Side-chain substitutions in a minibinder against a Rhodocyclus PEPxxWA-CTERM protein

The binder covers a surface of β-strands and adjoining loops on its target, a PEPxxWA-CTERM sorting domain-containing protein from Rhodocyclus. It is a 70-residue minibinder that lays two helices against this surface. All structures and outcomes described here are computed, and none comes from an experiment.

Target sequence: MTHSLRKKAVGVAVMLGLAAASLAPLQASATTYDLGVNPSFADTVTYKVKGTFEDLFTFTLNPAADLAAQGVALNFTKFSNITGGTFQLFSGIPGSKQATSIGTSVSLNNIEHDYFKLSSGDYFFNVRGKVDGTGGGSYIFSLVATPVPEPGEWALLLSGLGLIGTMIRRRSRSLGA

Starting binder: DDDDDDDEKEEAKEEIKEQLKKIAKMLKFLMRKMLRKKGGKDDEDQVEEVVVDAVDSFLDEIKEFLKATA

The two are predicted to dock like this:
Amino acid sequence: MTHSLRKKAVGVAVMLGLAAASLAPLQASATTYDLGVNPSFADTVTYKVKGTFEDLFTFTLNPAADLAAQGVALNFTKFSNITGGTFQLFSGIPGSKQATSIGTSVSLNNIEHDYFKLSSGDYFFNVRGKVDGTGGGSYIFSLVATPVPEPGEWALLLSGLGLIGTMIRRRSRSLGA
Amino acid sequence: DDDDDDDEKEEAKEEIKEQLKKIAKMLKFLMRKMLRKKGGKDDEDQVEEVVVDAVDSFLDEIKEFLKATA
């Protein structure tokens, strides 16, 4: 009964840039990805048509986490090229007035960029650039969220050190007196 | 003219090598970050799958480039 539907599992990768207007010479494209909670994500994004793009990678941090991101444009002759590719982290929901940039825009230069101790909440990356290769352009974007140690663990450790420090000071005063 | 075509294909081979180095650097990043994450065995399998997908996507681009220059 369900065996004939197995070939449909590949359809998720076909996210068409449906908004392409033939009258627009810039041929803008935009895709939104939902990466879930505390993602470990990497994907290669390929555009076959010249134009600007703005891809959104949405996710949630719960609990608070460190975040590492790295993106690279795979520029290759004049056939595959992206000019001015960047990514930028935001807190909030795409399109919301409450969306707030975190850090600066980062080039798709294959260099790791880290964000430390991001609070729990909703976030997104905005990856943008201009496809100007004769056959298109592509990039790889990757991000890894790593939960930070729970505050209770650090509070317990620091409390223990504080208690030991207090006991040492009391011993010093007692001996010195 | 025939020599010029061969030189262009040799330059393309060098550029392909450079893009493969970029993919390898991305793989090092993923392995370093995902293997440090708690639950490392599941992340190791995920890294392998992501790596295979990234290489396959780039090989498809190389195939399209070679068709366009044929």

Each step makes substitutions in the parent sequence, meaning the best binder so far, and is compared with it. The parent carries over unchanged unless a replacement is stated.

1. E15W+M26Y alters the first helix, where Glu15 touches the target's Phe76 and Thr77, and Met26 lies over its Gln70, Gly71, Val72 and Ile140. The variant comes out far behind in the prediction. No reliable binding geometry emerges; either ring may be too bulky, but their effects cannot be separated.

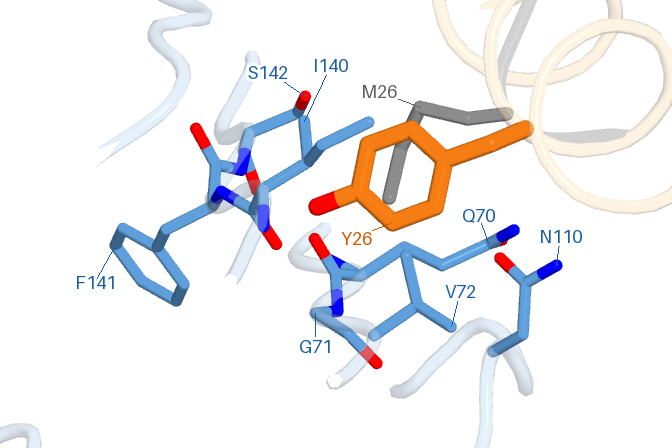
M26Y, overlaid on the earlier pose near target Gln70, Val72 and Ile140, with the old side chain gray, the new one orange and target residues blue. Here and below, any dashes link polar atoms that lie close in one sampled model; the description keeps to bonds found in a majority of the models.

2. F65L replaces a second-helix ring that rests on the target's Phe76, Thr77 and Phe79. The prediction is essentially unchanged. Leucine reaches only Phe76, which suggests that a smaller hydrophobic contact suffices here.

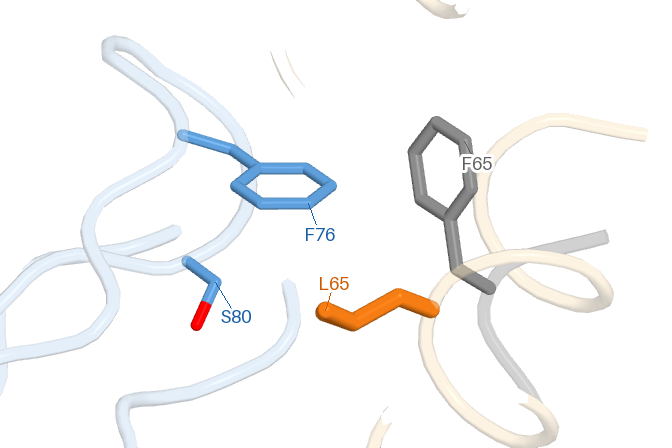
F65L near target Phe76 and Ser80, with the old binder overlaid on the new pose.

3. K37R changes a first-helix lysine that hydrogen-bonds to the target's Ser40 and the backbone of Asn38 and Ala145. The variant comes out level in the prediction. Arginine gives up the Asn38 bond, keeps the others and packs against Val144 and Thr146, so either long hydrogen-bond donor seems adequate.

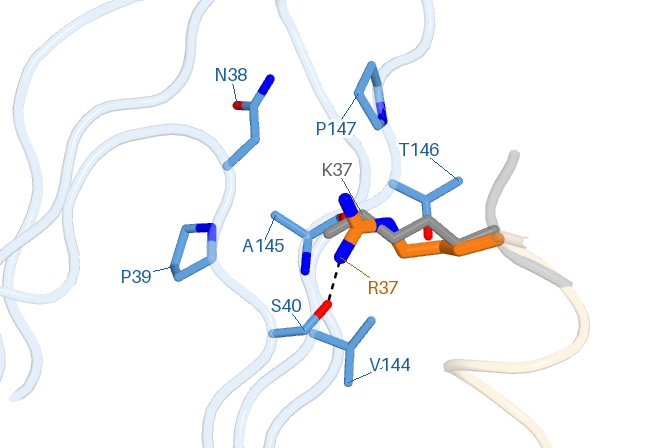
K37R among target Asn38, Ser40, Val144, Ala145 and Thr146.

4. F29Q+L30H changes neighbours in the first helix: Phe29 covers the target's Ala68, Ala69, Gln70, Glu112 and Ser142, while Leu30 meets its Ala42 and Ser142. In the prediction, the pair falls far behind. The binder has no dependable placement, plausibly because polar groups replace a hydrophobic centre, though neither substitution can be singled out.

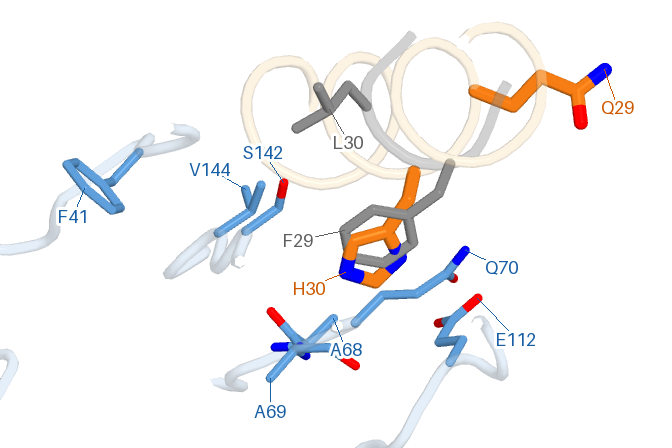
F29Q+L30H, overlaid on the earlier pose near target Ala68, Gln70, Glu112 and Ser142.

5. Q46N+F65M acts on the second helix, at Gln46, which hydrogen-bonds to the backbone of target Ser40, and at Phe65, on the target's Phe76–Phe79 loop. The predicted standing hardly moves. The shorter asparagine only grazes Ser40, methionine contacts Phe79, and binder Ile62 picks up Phe76. The lost hydrogen bond appears dispensable.

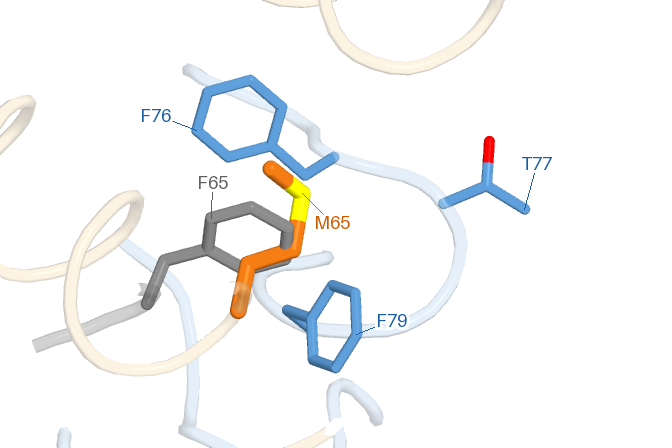
F65M beside target Phe76, Thr77 and Phe79.

6. K38S+F65Y pairs a substitution at Lys38, a binder loop residue with no lasting target contact, with another at Phe65, against target Phe76, Thr77 and Phe79. The result is neither ahead nor behind in the prediction. Serine also stays clear of the target, and tyrosine preserves the old ring's contacts, consistent with a site that accepts varied hydrophobic shapes.

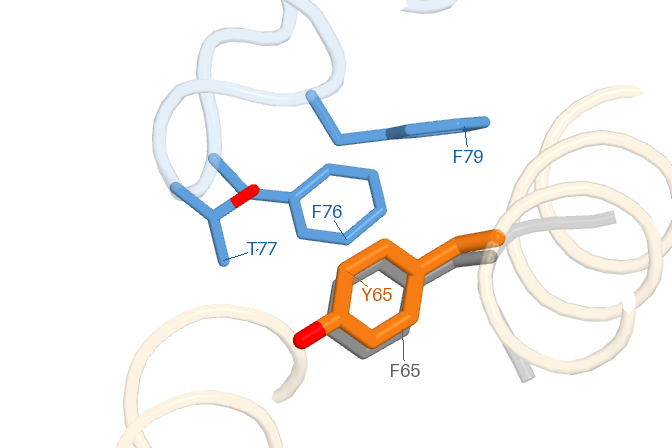
F65Y beside target Phe76, Thr77 and Phe79.

7. A54I enlarges a second-helix alanine that scarcely reaches the target's Thr44. The variant comes out ahead in the prediction and becomes the parent sequence. Isoleucine packs against target Ile140, probably filling space that a methyl group leaves empty. Among other shifts, binder Ile23 now meets target Leu74, while binder Ile16 leaves Phe76.

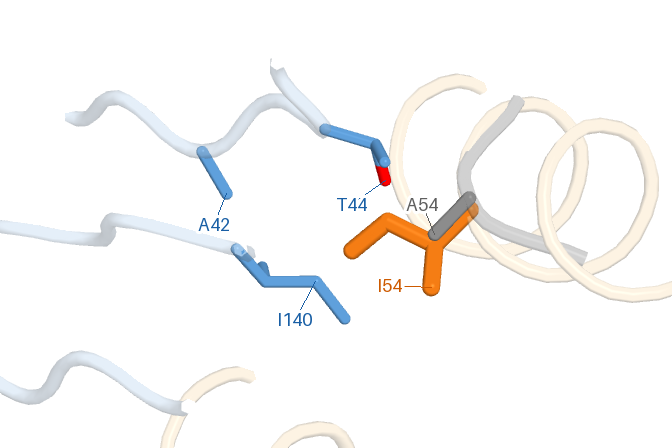
A54I near target Ala42, Thr44 and Ile140.

8. F29E+M34Y returns to the first helix, where Phe29 spans the target strand from Ala68 to Gln70 and touches Glu112, and Met34 rests on target Ser40. The prediction puts this pair far behind. It yields no trustworthy complex. A carboxylate could lose the ring's packing and repel Glu112, although the larger tyrosine may also contribute.

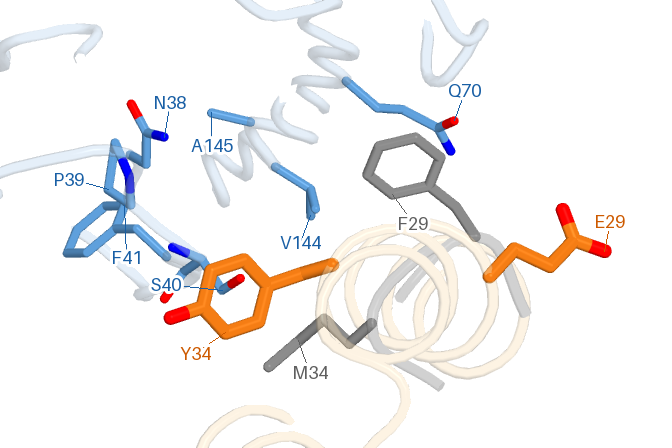
F29E+M34Y, overlaid on the earlier pose near target Ser40, Gln70 and Val144.

9. K22F replaces a first-helix lysine that lies along the target's Val72 and Leu74 and hydrogen-bonds to the backbone of Ala73. This single substitution comes out far behind in the prediction. Phenylalanine retains Val72 and the binder's main-chain bond to target Asn110, but loses Leu74 and Ala73. Lysine probably suits the site because it combines a flexible nonpolar stem with a hydrogen-bonding tip.

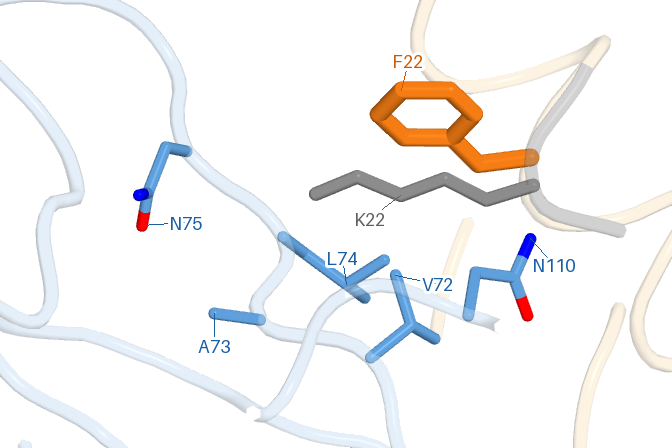
K22F near target Val72, Ala73, Leu74 and Asn110.

10. K25R+M26K changes Lys25, which hydrogen-bonds to the backbone of target Asn110, and Met26, seated on the target's Gly71, Val72 and Ile140. The variant lands far behind in the prediction. Its position on the target is uncertain. Burying a charge at position 26 is a plausible cause, unproven because both designs that alter this methionine carry a second substitution.

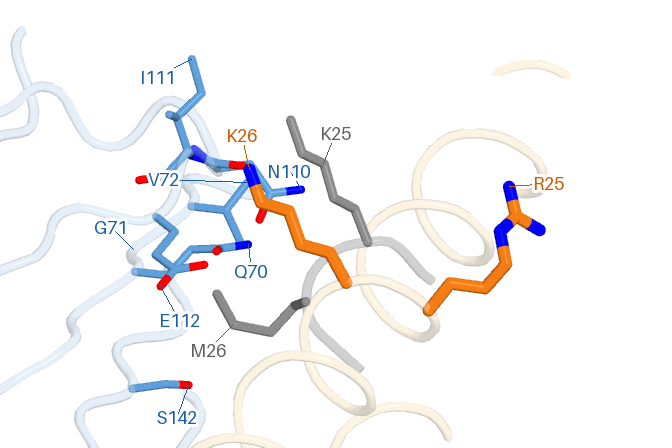
K25R+M26K, overlaid on the earlier pose near target Gln70, Val72 and Asn110.

11. V50Y+A68Y modifies the second helix, where Val50 touches target Ala42 and the binder's Ala68 touches target Phe79. Together they come out ahead in the prediction, and both enter the parent sequence. Tyr50 extends across Ser40, Phe41 and Ala42 and hydrogen-bonds to the Ser40 backbone, a bond that binder Gln46 loses. Tyr68 packs against Phe79. Broader coverage by the rings may explain the gain, which cannot be assigned to either alone.

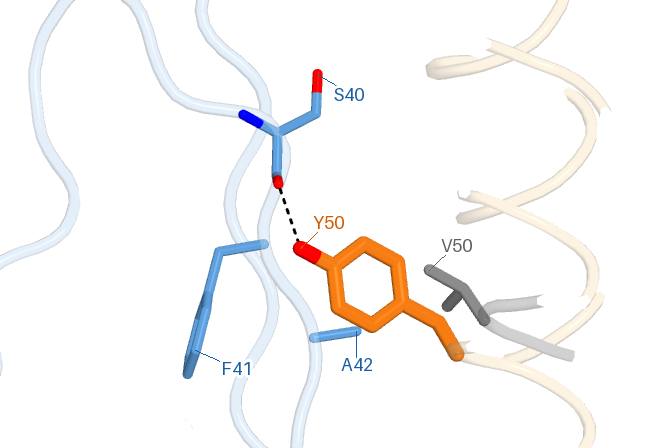
V50Y along target Ser40, Phe41 and Ala42.

12. E15V+K33N removes two charges from the first helix. Glu15 packs on the target's Phe76 and Thr77 and hydrogen-bonds to the latter; Lys33 touches its Ala68 and Val144 and forms a salt bridge with Glu112. The prediction places the variant ahead, making it the parent sequence. Valine keeps the loop packing without the hydrogen bonds, while asparagine hydrogen-bonds to Glu112 and still meets Val144. A nonpolar group may suit Phe76 better, but the individual contributions are unresolved.

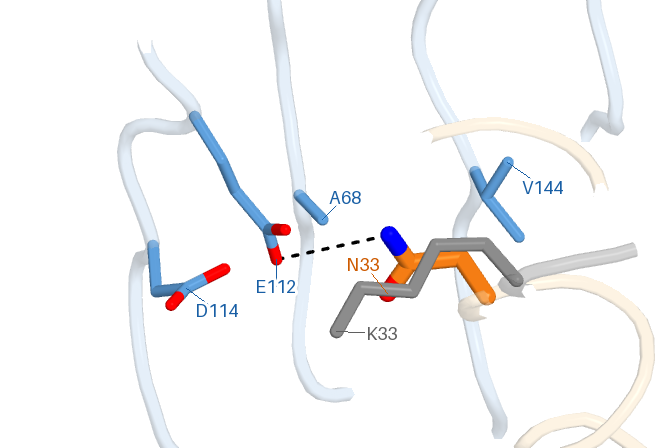
K33N near target Ala68, Glu112, Asp114 and Val144.

13. Y68P replaces the tyrosine near the end of the second helix that leans on target Phe79. The variant comes out behind in the prediction. Proline makes no persistent contact, and binder Phe65 loses target Thr77. Both the missing ring and proline's tendency to disturb helices could be responsible.

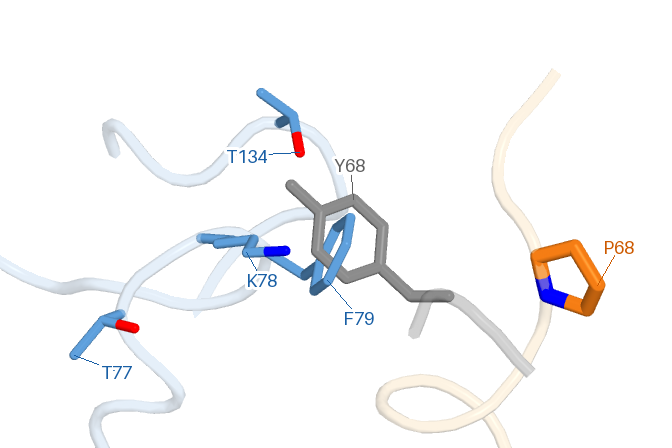
Y68P near target Thr77, Lys78 and Phe79.

14. R32H+I54Y changes Arg32, a first-helix salt-bridge partner of target Glu112, and Ile54, which now sits on the target's Ala42 and Ile140. These substitutions leave the design far behind in the prediction. Histidine does not hold on to the target, while tyrosine keeps the isoleucine's contacts, adds target Asp43 and hydrogen-bonds to Ser142. The lost salt bridge or crowding by the ring could outweigh these additions.

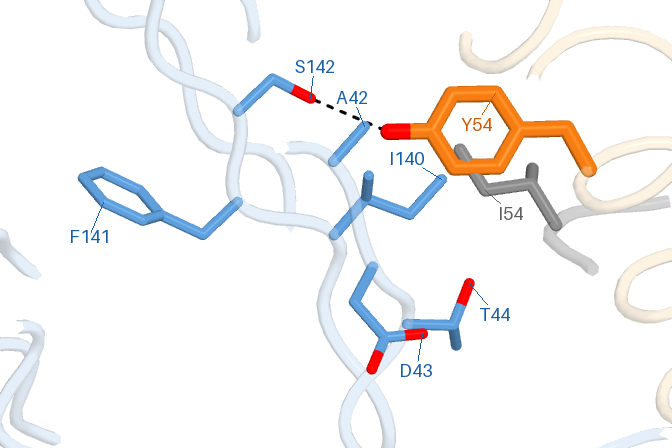
I54Y among target Ala42, Asp43, Ile140 and Ser142.

15. K25E reverses the charge of the binder lysine that packs against target Asn110 and bonds to its backbone. The prediction shows no appreciable difference. Glutamate merely brushes Gln70 and Asn110, implying that the lysine's contacts matter little and pointing further toward M26K as the difficulty in step 10.

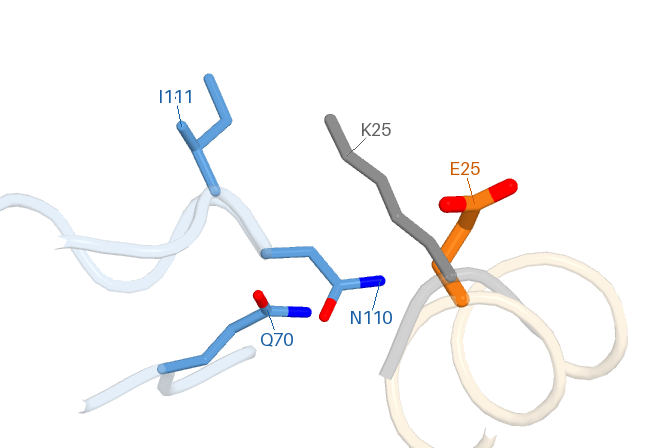
K25E near target Gln70, Asn110 and Ile111.

16. K25Q+F58D combines another substitution opposite target Asn110 with one at Phe58, a second-helix ring resting on target Phe76. This variant comes out behind in the prediction. Glutamine preserves the Asn110 contacts and adds a hydrogen bond; aspartate leaves Phe76, bonds to target Thr44 and touches Leu74. Given the tolerance at position 25, trading a ring for a charge beside hydrophobic residues is the likelier cause.

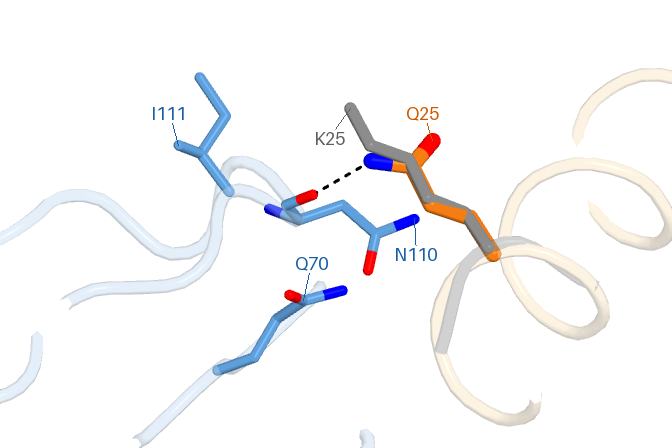
K25Q near target Gln70, Asn110 and Ile111.

17. F29M+R32K alters Phe29, spread over the target's Ala68 to Gln70, Glu112 and Ser142, and Arg32, paired with Glu112. Variant and parent come out about even in the prediction. Methionine retains Gln70 and Glu112, and lysine hardly reaches Glu112. Position 29 thus seems to need hydrophobic character more than a ring, and the dispensable salt bridge shifts suspicion in step 14 toward Tyr54.

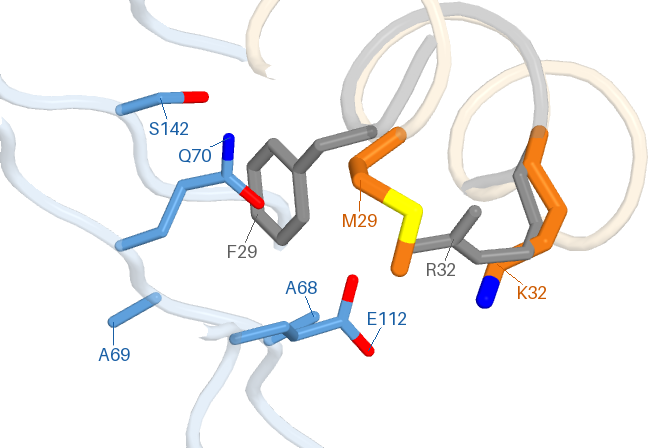
F29M+R32K near target Ala68, Gln70, Glu112 and Ser142.

The best design overall is that of step 12, carrying E15V+K33N+V50Y+A54I+A68Y. It comes out far ahead of the starting binder in the prediction, with a confidently modelled interface.

Final binder: DDDDDDDEKEEAKEVIKEQLKKIAKMLKFLMRNMLRKKGGKDDEDQVEEYVVDIVDSFLDEIKEFLKYTA

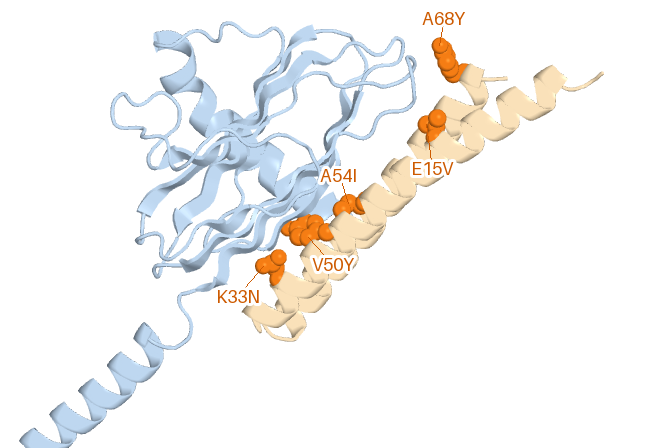
The whole final complex, with the target pale blue, the binder pale orange and side chains that differ from the start as orange spheres.

The predictions favor a hydrophobic centre over the target's strands: methionine at binder position 26, phenylalanine or methionine at 29, leucine at 30 and isoleucine at 54, facing Ala42, Ala68 to Val72 and Ile140. Only Ile54 is supported by a single substitution. Binder Lys22 should keep its packing and hydrogen bond along target Val72 to Leu74. On the target's Phe76–Phe79 loop, the predictions favor binder Val15, Phe58 and Tyr68, and toward target Ser40 and Glu112 they favor binder Tyr50 and Asn33 respectively, with the caveat that these gains arise in paired substitutions.

Binder position 65 accepts several hydrophobic side chains, 37 takes lysine or arginine, and the hydrogen bonds or salt bridges from 25, 32 and 46 appear optional. The predictions argue against phenylalanine at 22 and proline at 68 and, less directly, against polar or charged groups at 26, 29, 30 and 58 and tyrosine at 26 or 54.